User: Which surface of the target, a DUF1488 domain-containing protein from Oxalobacteraceae, does this 73-residue minibinder cover?

Target: MSQASTEVKVTKAGVGFSVCVEFVNRECFISNEALIKLASQMFTAIGPMKTFRELEPNITGVARRMVRAGVQGTPLQLTPNTFQ

Starting binder: SLAALLERLLAEIYPGPDAYIYRRIIRIFIRYVRSGGTDDDELKRIVARRLGLSEDDAAFTIGLILLKVAQAA

Here is the predicted structure of the unmutated complex.
Amino acid sequence: MSQASTEVKVTKAGVGFSVCVEFVNRECFISNEALIKLASQMFTAIGPMKTFRELEPNITGVARRMVRAGVQGTPLQLTPNTFQ
Amino acid sequence: SLAALLERLLAEIYPGPDAYIYRRIIRIFIRYVRSGGTDDDELKRIVARRLGLSEDDAAFTIGLILLKVAQAA
Repeated sequence: MSQASTEVKVTKAGVGFSVCVEFVNRECFISNEALIKLASQMFTAIGPMKTFRELEPNITGVARRMVRAGVQGTPLQLTPNTFQ
Repeated sequence: SLAALLERLLAEIYPGPDAYIYRRIIRIFIRYVRSGGTDDDELKRIVARRLGLSEDDAAFTIGLILLKVAQAA
């Protein structure tokens, strides 16, 4: 809903966000290095927040797949190795 | 050389969101390298100050430019 959909936390190391899978909310974190790797395939918006927002469907899709696959960790870590 | 790779990258930037700002950052980077600059933290501060970006946004974007330069090498 409106409150939950906007909670994204930019840090010096990356971006914190949440995904919901089967009514369970899961905390996730994508590193700046992973964001940079994704962004290097195109020219994107300046900075980690705008990059995250532009690529959010891809990033959250990957996070949800990791959750469904049983990947552990709190927050769930998305690193450069997560993306190919 | 790094300056030459940056000049090549500058010529290859395509239209898109913030393309203008990317070009400005790369030009600052080229000038810094050609003046003998070697301090990444100093470069990040210069970019942030001149373009009105946070240091975090400048650092992120410089990291992206460096990765693109490395991919072109």

Advisor: It covers a helix bearing target L35, I36, A39 and S40, the loop from F43 to G47, and P48 and T51 in the next helix. The binder's fourth helix lies along this patch, while its first two helices and nearby loops meet target F43 and I46. All structures and binding outcomes here are computed, not measured. Each variant is compared with the reference, the best design so far.

User: What does T61Q/K68F do?

Advisor: In binder helix 4, T61 touches target I46, while K68 meets target F43 and hydrogen-bonds to the S40 backbone. The predicted effect is negative. The variant has no reliable placement, so contacts cannot explain this, though phenylalanine cannot supply lysine's hydrogen bond.

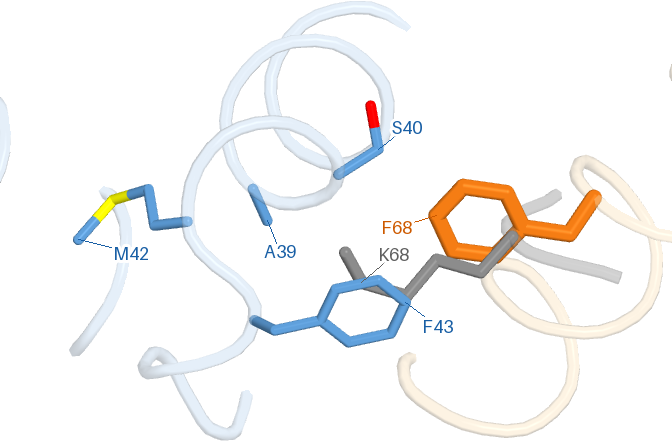
Binder K68F near target S40 and F43, with the old side chain gray, the new one orange and target residues blue. Dashes in these pictures mark polar contacts in a single prediction; a bond that most other predictions lack is treated as absent in the text.

User: And F60Q/L67R?

Advisor: Binder F60 lies against target N32, L35, I36, G47, P48 and T51, and binder L67 against I36 and S40. This pair has a negative predicted effect, with an uncertain binding position. Losing the ring's broad nonpolar contact may contribute, but neither change is isolated.

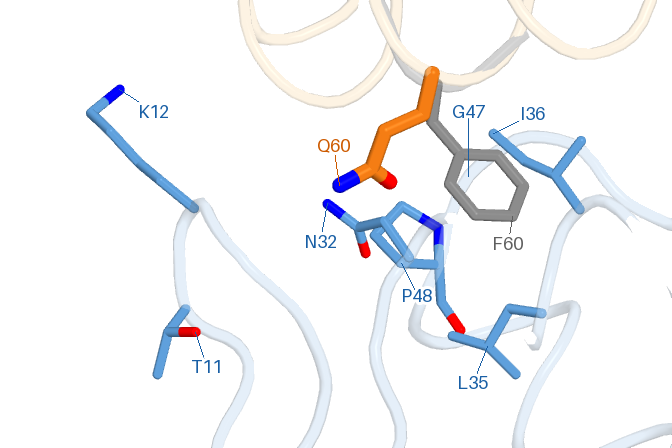
Binder F60Q, overlaid on the reference pose, near target L35, I36 and P48.

User: What about Y14F/P17S, in the binder's first loop?

Advisor: Y14 rests on target F43, and P17 grazes target T44. The prediction is negative. No dependable arrangement emerges, so the lost hydroxyl and the lost proline rigidity remain untested explanations.

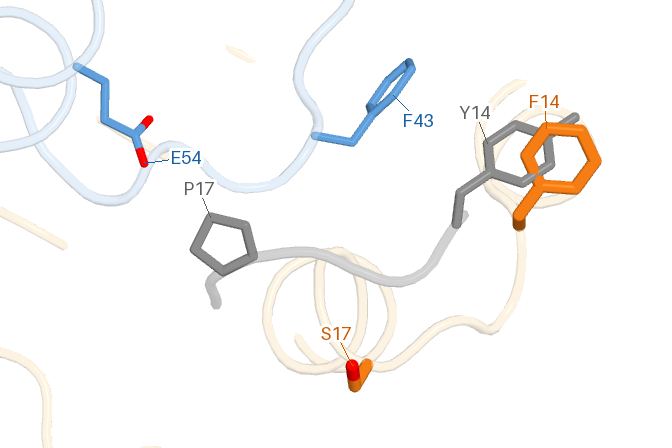
Binder Y14F/P17S with target F43 and E54.

User: How does P17H/F60Q fare?

Advisor: Binder P17 skims target T44, while F60 spans both target helices. Again the predicted effect is negative, and the placement is unresolved. Both variants containing F60Q fall behind, which suggests that the ring matters without proving it.

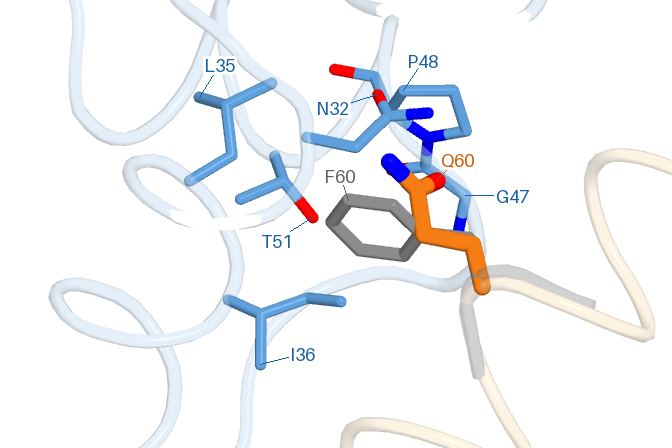
Binder F60Q, superimposed on the reference pose, beside target I36, G47 and T51.

User: What happens with L64V/L67E?

Advisor: Both leucines, in binder helix 4, touch target I36 and S40, and L64 also reaches A39. The predicted effect is strongly positive, and this becomes the reference. V64 and E67 keep the same partners, so those contacts don't explain the gain. Smaller valine may fit the target helix better, or glutamate may suit a partly exposed edge.

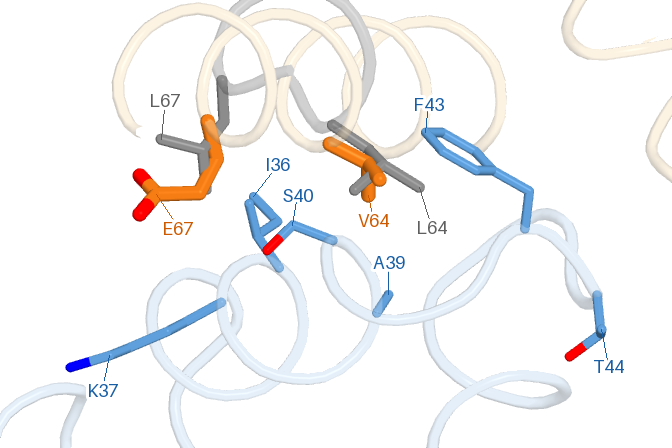
Binder L64V/L67E facing target I36, K37, A39 and S40.

User: From there, what about Y14P/Y22L?

Advisor: Binder Y14 now has no lasting target contact. Y22, in helix 2, touches target I46 and hydrogen-bonds to the A45 backbone. The predicted effect is neutral, so the reference stays. P14 remains unengaged, and L22 loses the bond but touches target F43 and I46. Binder L9, I26 and V64 also gain F43, perhaps compensating, while L53 leaves I46.

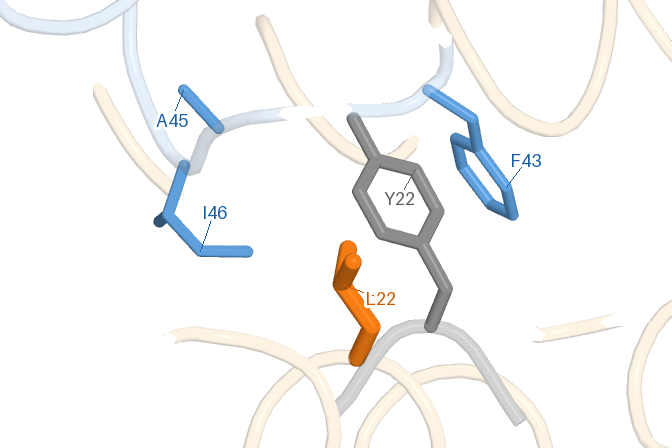
Binder Y22L beside target F43, A45 and I46.

User: And D18M/Y22L?

Advisor: D18, also in binder helix 2, touches target A45 and I46 and forms a salt bridge with K50. Y22 holds the same target loop. Here the predicted effect is strongly negative. M18 lies along target T44, A45 and I46, L22 touches only F43, and binder K68 no longer nestles against S40. Giving up the salt bridge and tyrosine's hydrogen bond together may cost more than the new nonpolar contacts return.

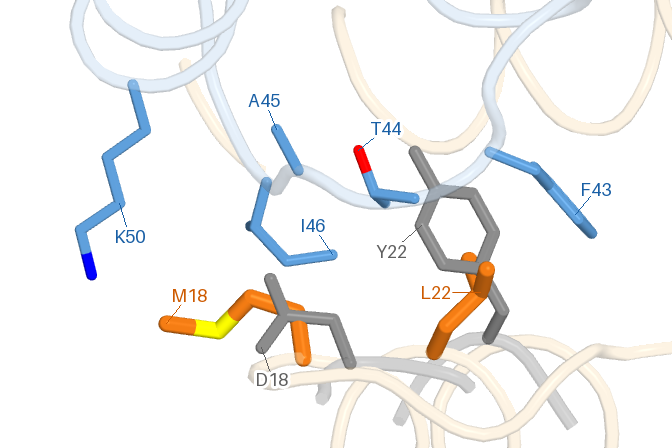
Binder D18M/Y22L with target F43, A45, I46 and K50.

User: What if the pair is D18M/Q71E?

Advisor: Binder D18 pairs with target K50, and Q71, late in helix 4, hydrogen-bonds to target S40. The result is a negative predicted effect. E71 keeps its bond and M18 adds target T44, but the salt bridge goes, as does binder K68's bond to the S40 backbone. Either loss could matter in this setting.

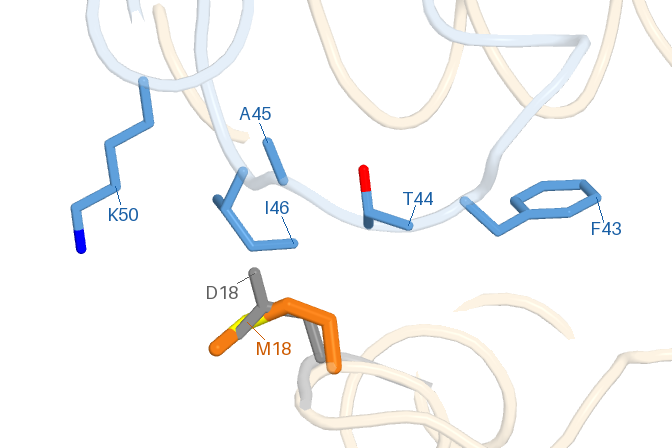
Binder D18M near target T44, A45, I46 and K50.

User: How about I21M/F60Y?

Advisor: I21, in binder helix 2, touches target I46, and F60 sits against target L35, I36, G47, P48 and T51. The prediction is sharply negative. M21 retains I46, and Y60 hydrogen-bonds to T51 and the L35 backbone, while binder D57 loses target G47. Added hydrogen bonds need not help, since burying a hydroxyl costs its contact with water, but the responsible change is unclear.

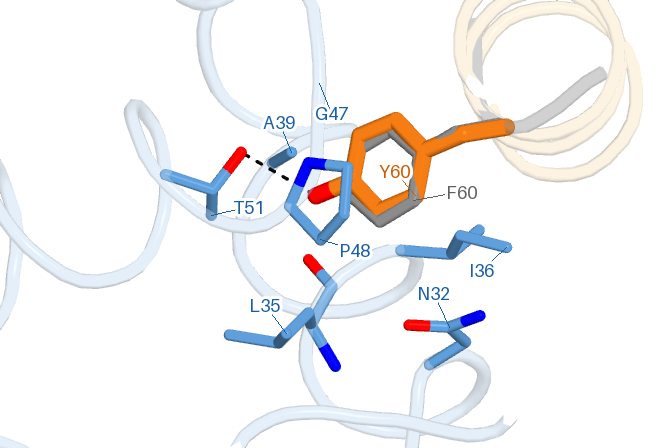
Binder F60Y among target L35, I36, P48 and T51.

User: What does Y14P/I21T give?

Advisor: Binder Y14 lacks a steady partner, and I21 leans on target I46. The predicted effect is positive, and both changes enter the reference. P14 now meets target F43, T21 keeps I46, and binder T61 gains a hydrogen bond to the target G47 backbone. Proline may stiffen the loop usefully, though its earlier pairing with Y22L was neutral, so it cannot take sole credit.

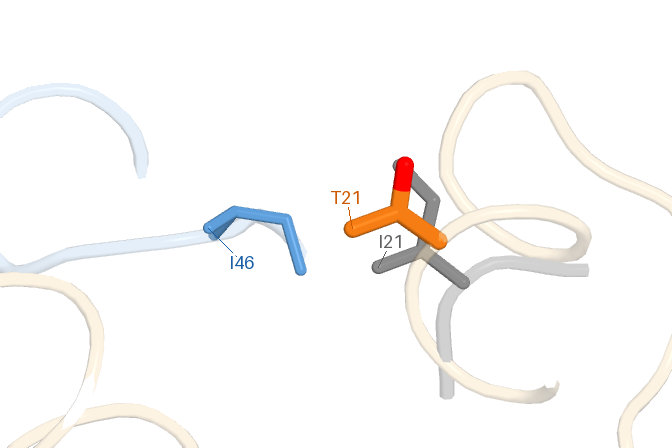
Binder I21T next to target I46.

User: And I13V/T61S?

Advisor: Binder loop residue I13 touches target F43, and T61 has that bond to G47. The prediction is essentially unchanged, and neither change is kept. V13 retains F43, while S61 only brushes I46 and G47. Binder E67 loses target I36, but F60 gains A39 and V64 gains F43, which may balance the losses.

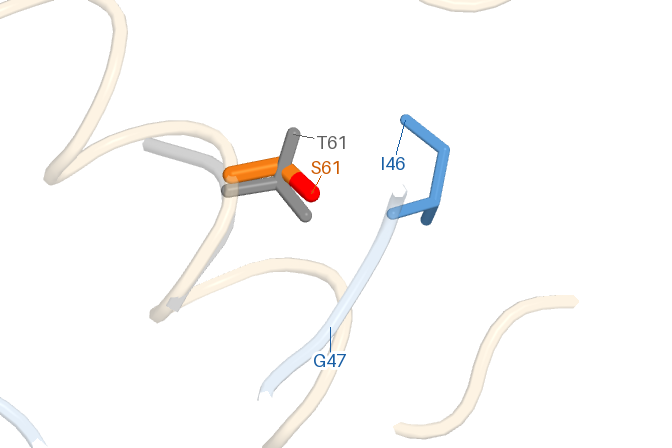
Binder T61S beside target I46 and G47.

User: What comes of D18M/T61A?

Advisor: Binder D18 touches target I46 and pairs with K50, but now also sits near the like-charged target E54. T61 bonds to the target G47 backbone. With a positive predicted effect, this becomes the reference. M18 and A61 both contact I46, binder D57 shifts from G47 to I46, P14 gains target M42 and F60 gains A39. Binder T21 eases off I46, and D56 loses its salt bridge to target K12. Nonpolar cover for I46 and relief from repulsion plausibly outweigh the lost polar bonds. Earlier D18M variants fell behind, so context seems to matter.

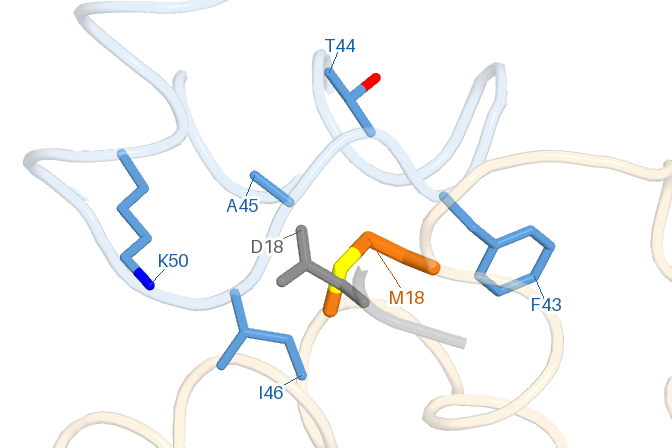
Binder D18M alongside target A45, I46 and K50.

User: What about I13D/F60Y?

Advisor: Binder I13 meets target F43, and F60 now contacts target L35, I36, A39, I46, G47, P48 and T51. The predicted effect is neutral, leaving the reference in place. D13 disengages, and Y60 loses L35 and A39 but hydrogen-bonds to T51. Compensation may come from binder P17 and M18 reaching target T44, and from a backbone hydrogen bond between M18 and target F43.

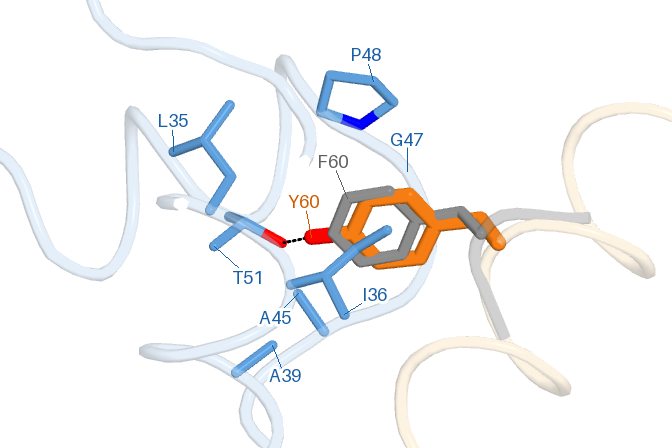
Binder F60Y near target I36, G47, P48 and T51.

User: And I13W/F60I, at the same positions?

Advisor: Binder I13 again starts on target F43, and F60 between the target's helices. This time the predicted effect is strongly negative. The binder cannot be placed with confidence, so reasons are tentative: tryptophan may crowd the loop, or branched isoleucine may substitute poorly for a flat ring.

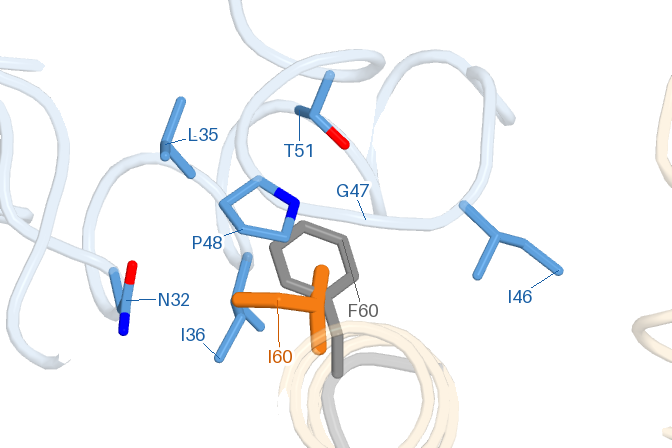
Binder F60I with target L35, I36, I46 and P48.

User: How does Y22F/K68H compare?

Advisor: Binder Y22 touches target F43 and I46 and bonds to the A45 backbone. K68 touches F43 and bonds to the target S40 backbone. There is little predicted difference, and the reference stands. F22 keeps both nonpolar contacts and H68 reproduces lysine's interactions, although binder P14 loses F43 and Q71 its bond to S40. At position 22, the ring seems to matter more than the hydroxyl.

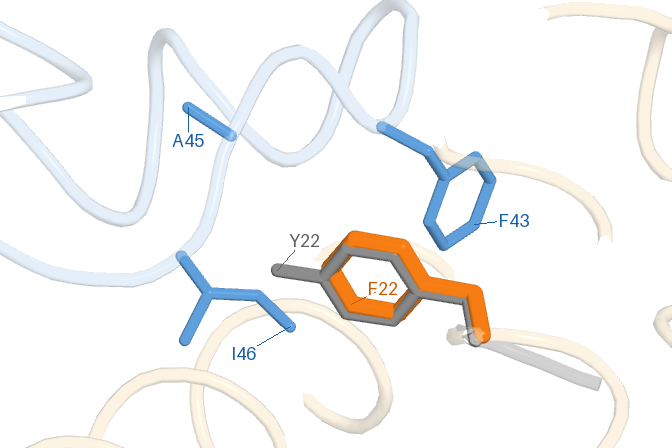
Binder Y22F against target F43, A45 and I46.

User: What does T21F/A61V do?

Advisor: Binder T21 only just reaches target I46, while A61 sits against it. A large negative effect is predicted. Both new side chains contact I46, but binder F60 loses it and P14 loses target M42. The combined bulk around I46 may push neighbors out of position.

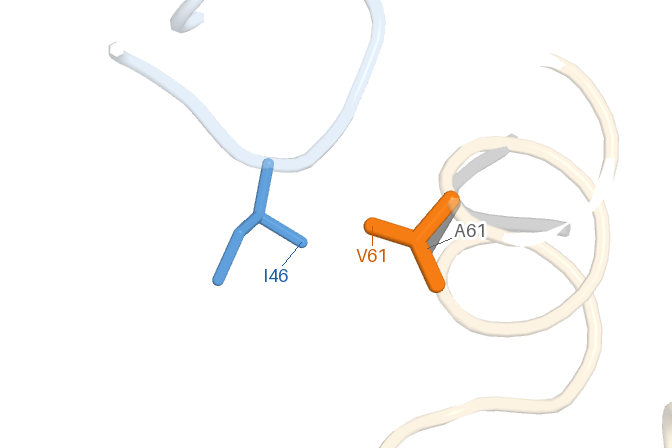
Binder A61V beside target I46.

User: And D57Y/K68S?

Advisor: In binder helix 4, D57 touches target I46, while K68 links to the target S40 backbone and F43. The predicted effect is heavily negative. Y57 contacts I46 and G47, and S68 keeps F43 without the hydrogen bond. Binder P14 loses target M42 and F43. Serine is probably too short for the bond that lysine and histidine make, though the tyrosine may also contribute.

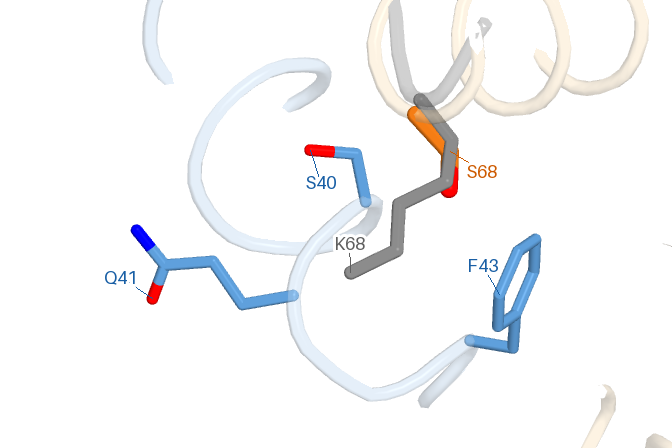
Binder K68S near target S40, Q41 and F43.

User: What about L9T/Y22M?

Advisor: L9, in binder helix 1, touches target F43, and Y22 spans target F43, A45 and I46. The prediction comes out strongly negative. T9 has no stable contact, and M22 hardly reaches F43. Binder T21 regains I46, but D57 and A61 lose it, and P14 loses target M42. Together the changes appear to loosen the nonpolar cover over the target loop.

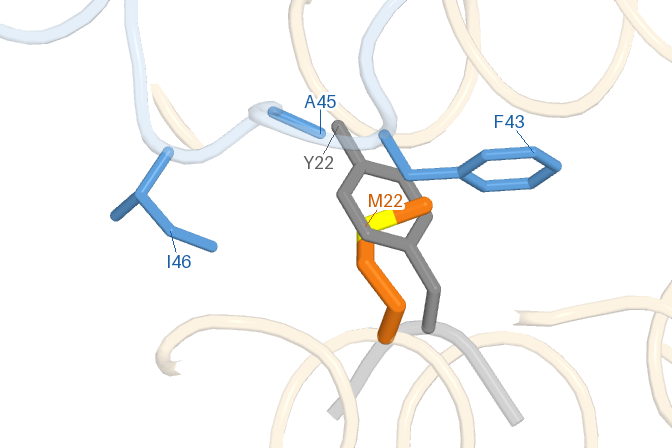
Binder Y22M with target F43, A45 and I46.

User: Which design is best overall?

Advisor: The one carrying Y14P/D18M/I21T/T61A/L64V/L67E. The predicted effect relative to the start is strongly positive, and its interface is modelled with confidence.

Final binder: SLAALLERLLAEIPPGPMAYTYRRIIRIFIRYVRSGGTDDDELKRIVARRLGLSEDDAAFAIGVILEKVAQAA

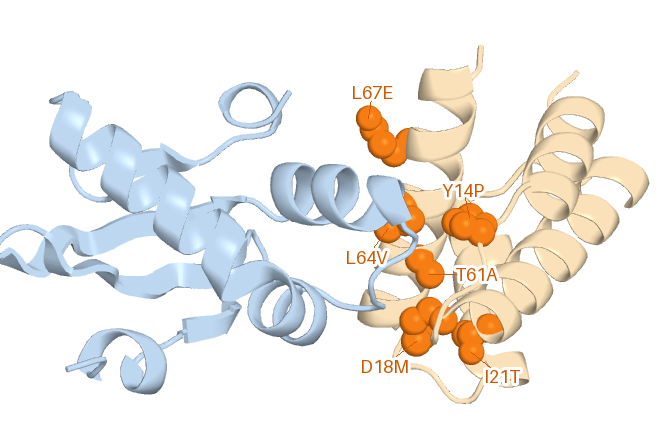
The whole final complex, with the target pale blue, the binder pale orange and side chains that differ from the start as orange spheres.

User: So what does this target want from a binder?

Advisor: The predictions favor nonpolar cover for target F43 and I46. Binder L9, I13 and P14 gather around F43, M18 and a small A61 meet I46, and an aromatic ring at 22 spans both. Along the target helix, they favor phenylalanine at binder position 60, compact V64 paired with E67, and a side chain at 68, lysine or histidine, that can hydrogen-bond to the target S40 backbone.

They disfavor variants that remove the ring at 60, add bulk at both 21 and 61, lose the hydrogen bond from 68, or weaken the contacts of 9 and 22 together. Because the changes come in pairs, these preferences for individual positions remain inferences.